Interviewer: What chemical problem does this site pose?

Designer: The target, a HEAT repeat domain-containing protein from Pseudomonadota, presents helices in which aromatic rings lie among charged side chains, mostly acidic. A binder has to cover the rings without stranding those charges away from water. Every structure and outcome here is computed, and no experiment backs them.

Interviewer: The target sequence is: MSPVNVDEWLNEILSRDAMTFEEAYWGERPPANEAVPRILQALTAPLDSYTRGKLIELLGECEDLSVLHVLEKELLSPDESMQFWASLSIDALNSLAPWQKSST

The starting minibinder, 78 residues long, is: SNEELIRRIYRLAREVIEAARRFSPEIRRLFRPFMWFAFDEIERAEDSGQSDDPRFEERLDYFESELREFLELLRAAQ

Structure prediction before any mutation:
């Protein structure tokens, strides 16, 4: 099988349709080292809190502690939903949450 | 008042996510589409200035009730 395309995967992650997002989330992901730069780039855009939350959740699972400072910055957001996701993602990253979810 | 209810919903969602971490992906997937629908509805209502609408308050009560039931289910399954 060809590797998962980061751009196509990220488009599904950013979908406002929850089922489209959840299938991408639980399915095969591109390698984290390819996805993380694209997620960080996406976070520089003016995104609504719902969409930003999905990206912040993924950072908590990227297995790369260098993103902690990004998450800690979001923890200081006046937006409660960003505080919610940042807190969860810091916990997940420190607990070594896996990037690929469908390993059966 | 709806501000506090929304805060309770986020707190419940965190408890559900944390409680579900011990379970298989199948169990963890059960609540997530509902949780994301609830967050989307809250975001839309806040963006449009409709967060104090009585019909939205009924929807928030529903979201809270469903999350409490799921949390109880997870705790009973331990």
């Amino acid at each position: 099988m060809s590797p998962v395309n980061v751009d196509e995967w990220l488009n599904e992650i950013l979908s406002r349709d929850a089922m489209t997002f959840e299938e991408a989330y639980w399915g095969e992901r591109p390698p984290a080292n390819e996805a993380v730069p694209r997620i960080l780039q996406a976070l520089t855009a003016p995104l609504d809190s719902y969409t930003r939350g999905k990206l912040i959740e993924l950072l908590g699972e990227c297995e790369d502690l260098s993103v902690l400072h990004v998450l800690e910055k979001e923890l200081l957001s006046p937006d409660e939903s960003m505080q919610f996701w940042a807190s969860l993602s810091i916990d997940a990253l420190n607990s070594l949450a896996p990037w690929q979810k469908s390993s059966t | 008042s709806n501000e506090e209810l929304i805060r309770r919903i986020y707190r419940l969602a965190r408890e559900v996510i944390e409680a579900a971490r011990r379970f298989s992906p199948e169990i963890r997937r059960l609540f997530r589409p509902f949780m994301w629908f609830a967050f989307d509805e809250i975001e839309r209502a806040e963006d449009s200035g409709q967060s104090d609408d009585p019909r939205f308050e009924e929807r928030l009560d529903y979201f809270e009730s469903e999350l409490r039931e799921f949390l109880e289910l997870l705790r009973a399954a331990q």

Tell me whether the binder gains or loses affinity with Y10->N.

Designer: It loses a great deal of predicted affinity. Y10, on the binder's first helix, rests against target S81 and F84, whereas the variant finds no reliable placement. Asparagine is probably too small and polar to replace the ring.

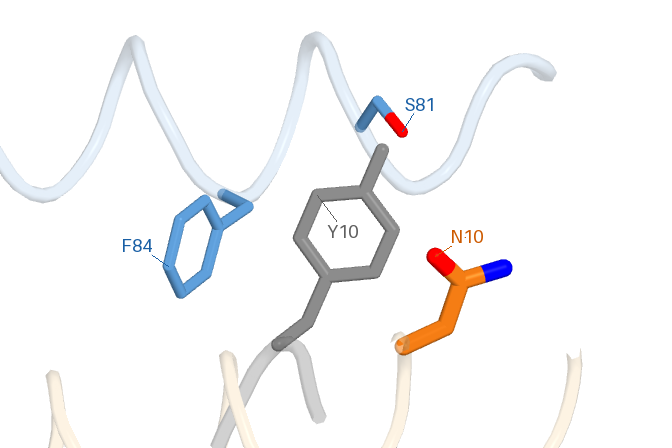
Y10->N beside target S81 and F84, with the old side chain gray, the new one orange and target residues blue. Dashes in these pictures mark polar contacts in a single prediction; the text goes by what most predictions agree on, which may be fewer bonds.

Interviewer: Any binding benefit from M35->W?

Designer: No predicted benefit and no real harm, so the starting design stays. M35, on the binder's second helix, touches target W85. Tryptophan finds no lasting partner, and binder P25 leaves target W26. The methionine contact seems dispensable.

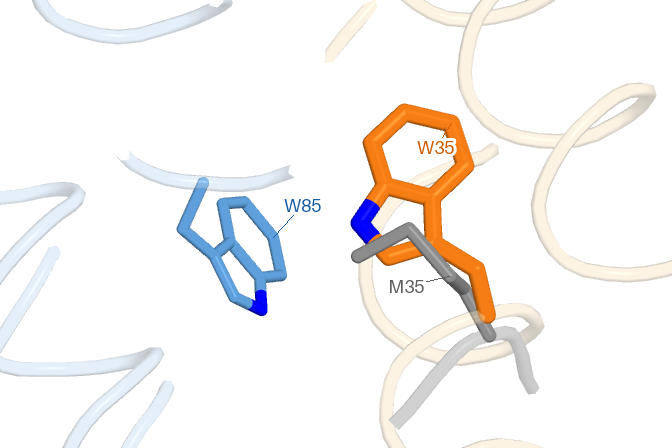
M35->W beside target W85.

Interviewer: Would R28->N/R44->F hurt the binder's grip?

Designer: Yes, it is expected to weaken binding. Binder R28 lies against target W26, and neither replacement holds a contact. Removing positive charges near target K101 and R16 apparently doesn't compensate. Binder R14 also stops packing against target L88, and binder R32 against target E22. Neither change can be blamed alone.

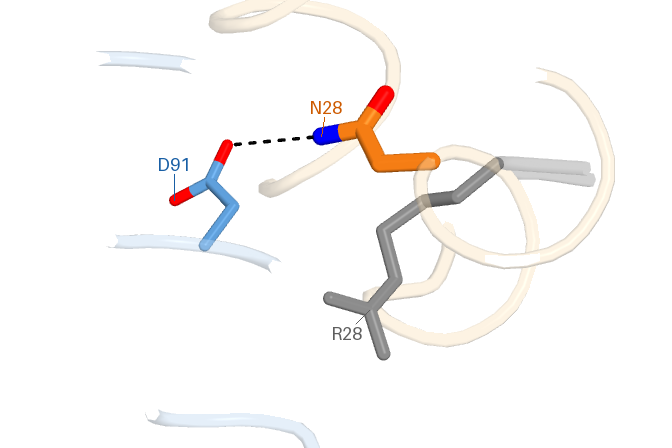
R28->N with target D91, the old binder laid onto the new pose.

Interviewer: What's the binding outcome of R32->Y/W36->R/R44->P?

Designer: A large predicted reduction, with no dependable pose. Binder R32 forms salt bridges with target E22 and E57, while binder W36 sits among target F21, Y50, K54 and W85. Lost charge pairing, a charge among those rings and a helix-breaking proline could each contribute.

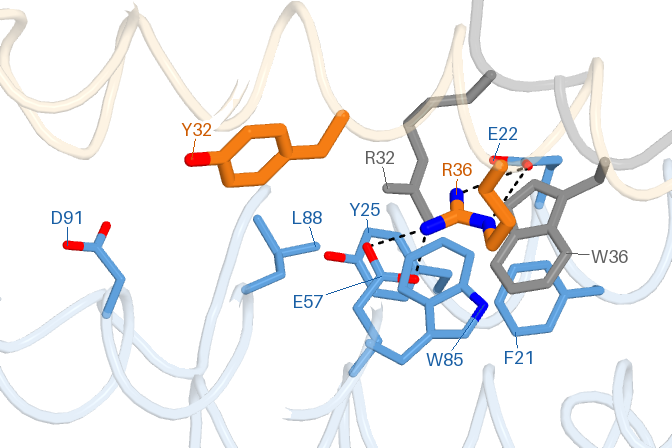
W36->R and R32->Y with target F21, E22, Y25, E57 and W85.

Interviewer: Relative to the current lead, would F39->Y raise or lower binding?

Designer: Lower it sharply, by prediction. Binder F39 nestles against target F84 and W85, and with tyrosine no convincing complex emerges. Only a hydroxyl is added, which suggests this spot lacks either room or a hydrogen-bond partner for it.

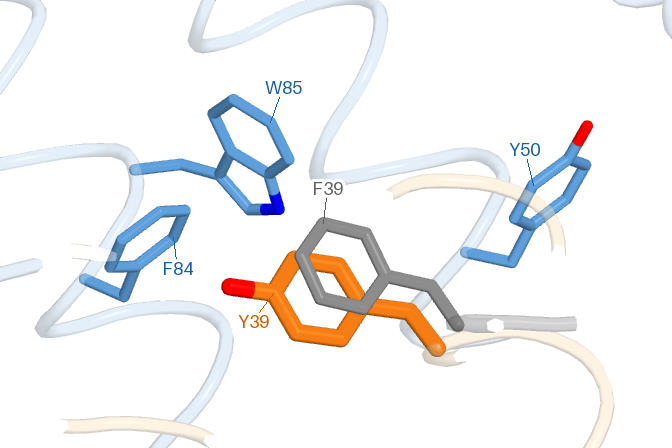
F39->Y among target Y50, F84 and W85.

Interviewer: Does R14->A/R21->L/E43->V gain or lose affinity?

Designer: It is predicted to lose heavily, and its placement becomes uncertain. Binder R14 covers target F84 and L88, hydrogen-bonds to S87 and pairs with D91. Binder R21 only grazes the target, and binder E43 meets target S49 and Y50. Losing R14 looks costly, though this step doesn't isolate it.

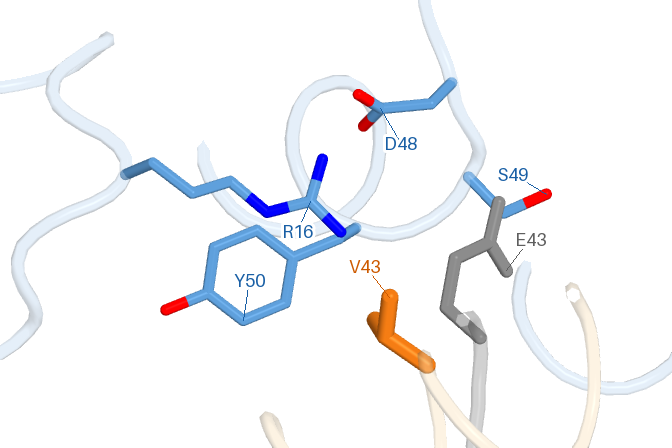
E43->V near target R16, D48, S49 and Y50, the variant laid onto the earlier design's pose.

Interviewer: Any benefit from D40->G?

Designer: None. It's a major predicted liability. Binder D40 pairs with target R16 and leans on Y50, while the glycine variant has no settled pose. Glycine removes the side chain and may also loosen the helix.

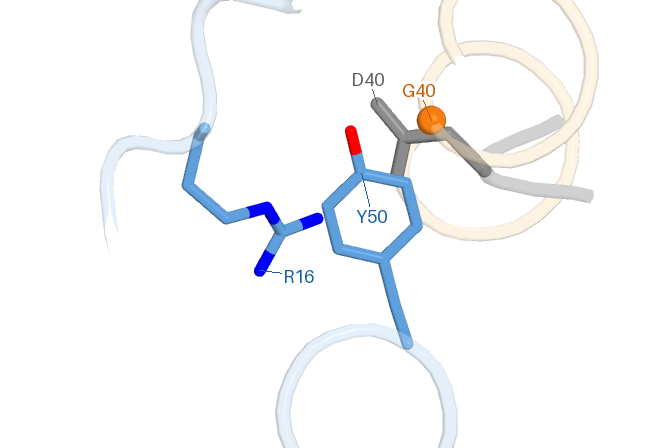
D40->G beside target R16 and Y50.

Interviewer: Would E43->V alone hurt the grip?

Designer: No, it greatly improves the modelled grip and becomes the current lead. Valine keeps the packing against target S49 and Y50 while removing a negative charge near target D48. That relief plausibly outweighs losing a hydrogen bond to the S49 backbone and binder R28's packing against target W26. The earlier triple change therefore probably suffers from R14->A, R21->L or both.

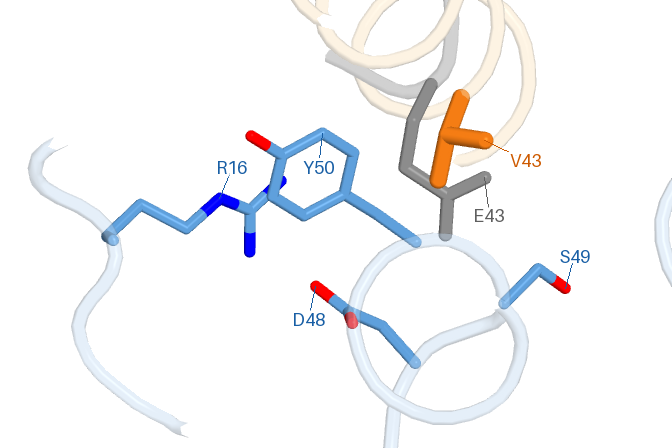
E43->V near target R16, D48, S49 and Y50.

Interviewer: What's the outcome of A13->S/R29->I/D47->N?

Designer: A steep reduction in computed binding, with no trustworthy pose. Binder A13 touches target F84, and binder R29 touches target W26. Disturbing these may cost more than neutralizing binder D47 near target D48 saves, but the effects can't be separated.

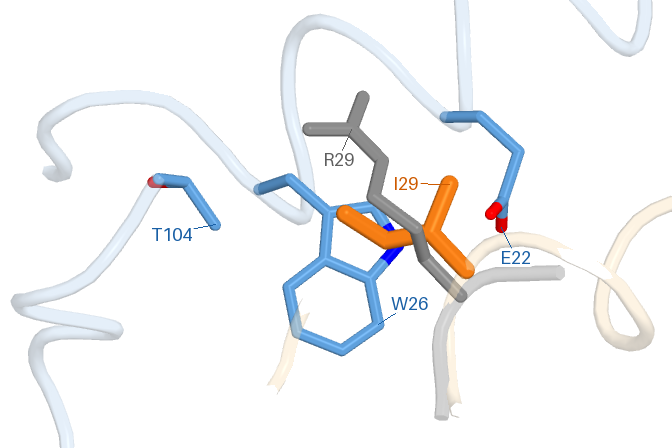
R29->I near target E22, W26 and T104, the variant laid onto the earlier design's pose.

Interviewer: Against the current lead, would Y10->F/E18->R/M35->V raise or lower binding?

Designer: Raise it, the prediction says, and all three carry forward. Binder F10 keeps a ring against target S81 and F84. Binder R18 turns repulsion from target D91 into a salt bridge, while binder V35 only brushes target W85. The charge reversal is an appealing explanation, but it isn't isolated, and contacts shift elsewhere too.

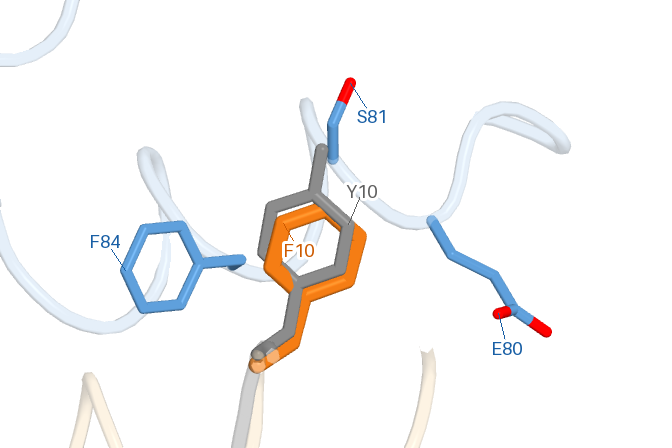
Y10->F beside target E80, S81 and F84.

Interviewer: Tell me whether F10->Y/R18->H/R21->H gains or loses affinity.

Designer: It loses much of its predicted affinity and has no reliable placement. In the current lead, R18 pairs with target D91 and R21 reaches target A92. Histidine is shorter and mostly neutral. Since earlier leads accommodate Y10, the histidines are the likelier cause.

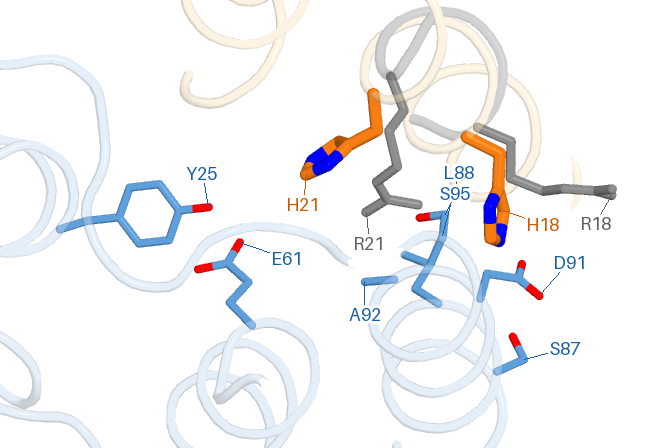
R21->H and R18->H near target L88, D91, A92 and S95, the variant laid onto the earlier design's pose.

Interviewer: Any binding benefit from R28->S/R29->F?

Designer: None, the predicted cost is large. Binder R28 hydrogen-bonds to target Y25, lies on W26 and pairs with E61, and serine keeps none of that. Binder F29 still meets target W26 and adds K101, but binder R32 loses W26. The new ring apparently can't offset the losses.

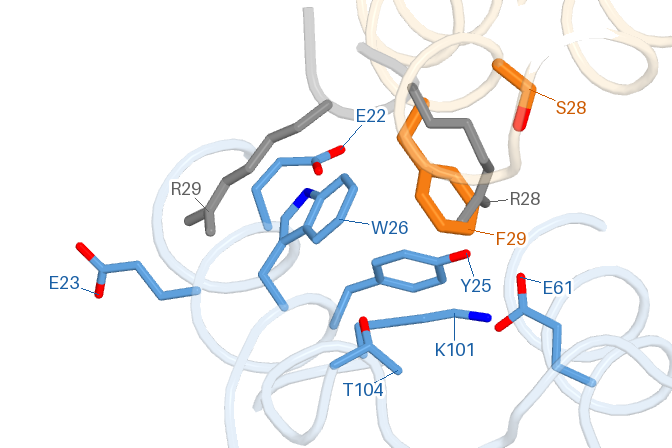
R29->F and R28->S with target Y25, W26, E61 and K101.

Interviewer: Would P33->S/F37->V hurt the grip?

Designer: No, it is predicted to improve it, and this becomes the current lead. Direct contacts don't explain why: binder position 33 goes from packing against target E22 to skimming it, and position 37 has no stable partner either way. Removing proline may regularize the helix, though valine could matter too. Elsewhere, binder R21 gains a hydrogen bond to target S95 while binder R14 loses its bond to target S87.

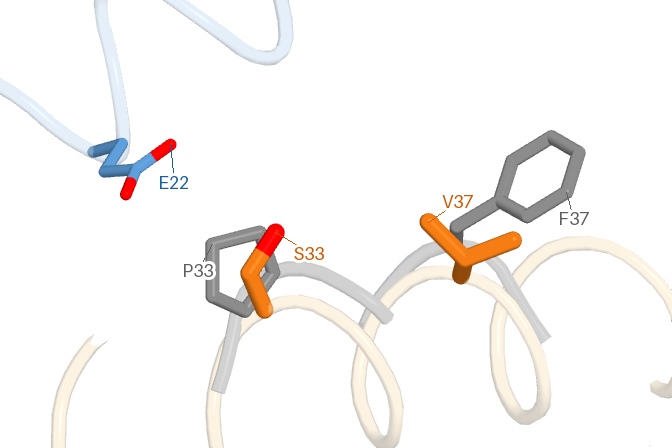
P33->S and F37->V with target E22.

Interviewer: What's the binding outcome of R14->F/R29->M/F39->M?

Designer: A large computed reduction. Binder F14 finds target S81, F84 and W85, but the arginines' salt bridges to target D91 and E22 disappear. Binder F39, by now fitted among target Y50, G53, S81, M82 and W85, gives way to a methionine that scarcely reaches Y50 and W85. Any of these losses could matter.

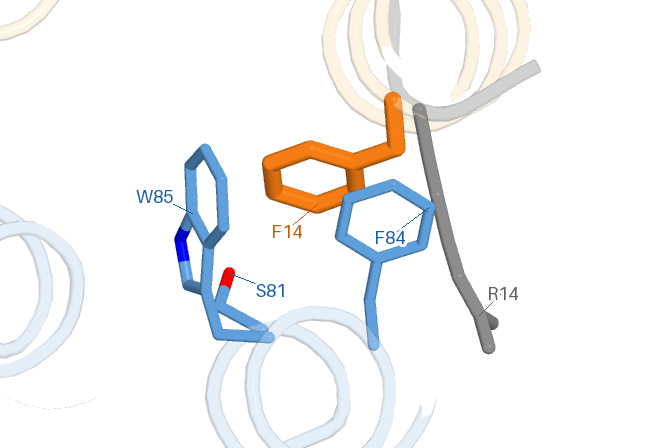
R14->F with target S81, F84 and W85, the old binder laid onto the new pose.

Interviewer: Would W36->L raise or lower binding relative to the current lead?

Designer: It is expected to lower it greatly. Binder W36 spans target F21, Y50, G53, K54 and W85 and hydrogen-bonds to E57. Leucine retains only F21 and W85, and binder R14 loses its salt bridge to target D91. The pocket seems to need tryptophan's breadth, and perhaps its ring NH.

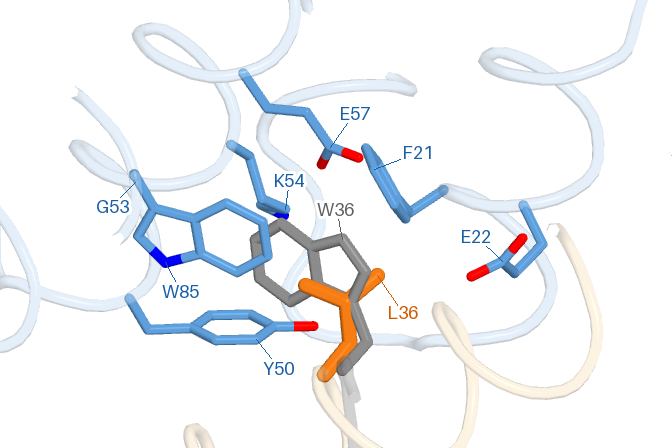
W36->L among target F21, Y50, G53, K54, E57 and W85.

Interviewer: Does R28->Q gain or lose affinity?

Designer: It loses substantially in the prediction. Binder position 28 trades a hydrogen bond to target T104 for packing against target W26. Binder R21 loses its bond to target S95, yet binder R32 and S33 gain polar contacts. These mixed shifts don't explain so large a drop.

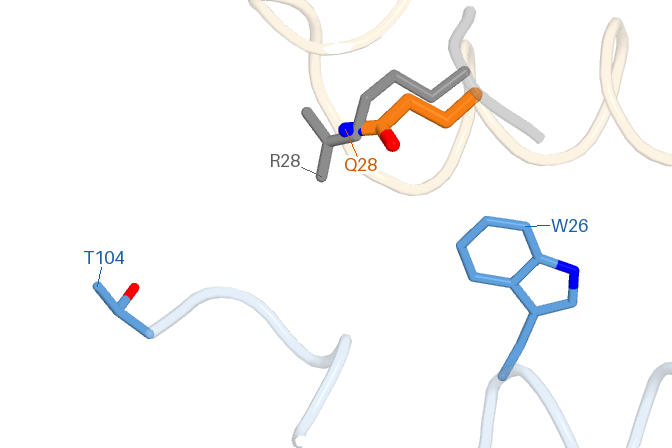
R28->Q beside target W26 and T104.

Interviewer: Any benefit from R32->Y by itself?

Designer: None. It's a serious predicted liability. Binder R32 lies along target F21, Y25 and W26 and pairs with E57. Tyrosine keeps only Y25 and W26, and binder R14 again loses its bridge to target D91. Arginine probably suits this spot because it serves both the rings and the acid.

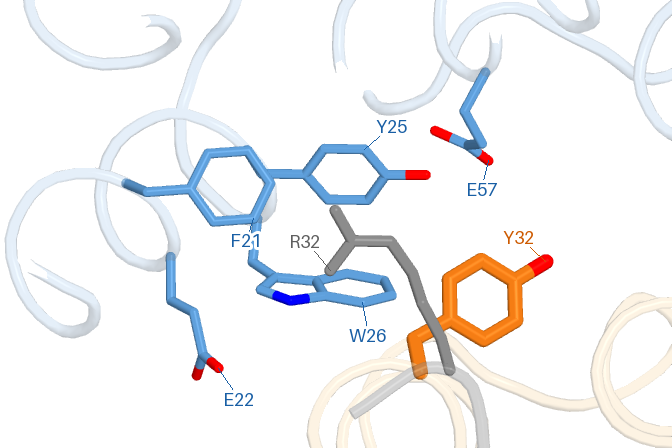
R32->Y among target F21, E22, Y25, W26 and E57.

Interviewer: Would R21->Y/W36->I hurt the grip?

Designer: Yes, modelled binding weakens severely, leaving no credible pose. The step removes binder R21, which touches target D91 and bonds to S95, along with the tryptophan between target F21 and W85. Isoleucine probably underfills that pocket as leucine seems to, though tyrosine may share the blame.

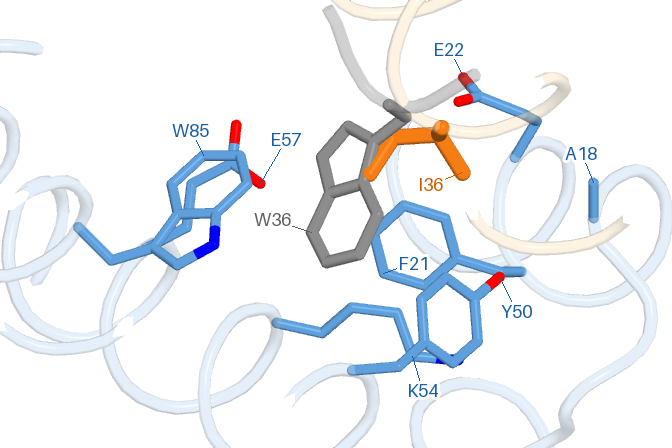
W36->I among target F21, Y50, K54, E57 and W85.

Interviewer: Which design comes out best overall?

Designer: The one carrying Y10->F/E18->R/P33->S/M35->V/F37->V/E43->V. Its interface is confidently modelled, and its predicted binding is far better than the start's.

Its sequence is: SNEELIRRIFRLAREVIRAARRFSPEIRRLFRSFVWVAFDEIVRAEDSGQSDDPRFEERLDYFESELREFLELLRAAQ

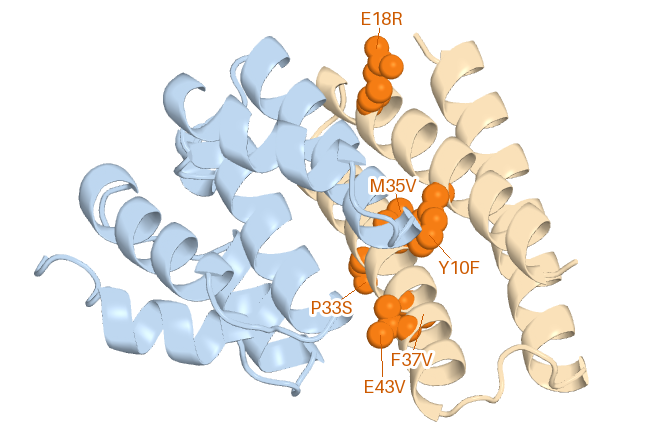
The whole final complex, with the target pale blue, the binder pale orange and side chains that differ from the start as orange spheres.

Interviewer: So what does this target want from a binder?

Designer: The predictions favor an aromatic core: binder W36 between target F21, Y50 and W85, phenylalanine at binder 39 beside target W85, and a ring at binder 10 against target F84.

Around that core they favor arginines, with binder R14 and R18 facing target D91, R29 facing target E22, R32 facing target E57, and R21 and R28 offering hydrogen bonds. Only R28 and R32 are supported by single changes. Near target S49 and Y50, they favor aspartate at binder 40 and a small nonpolar valine at 43. Binder S33 and V37 are supported only as a pair, and position 35 looks tolerant.

They argue against shrinking the aromatic anchors, adding a hydroxyl at binder 39, putting glycine at 40, stripping away the arginines, or leaving an acid at 43 beside the target's D48.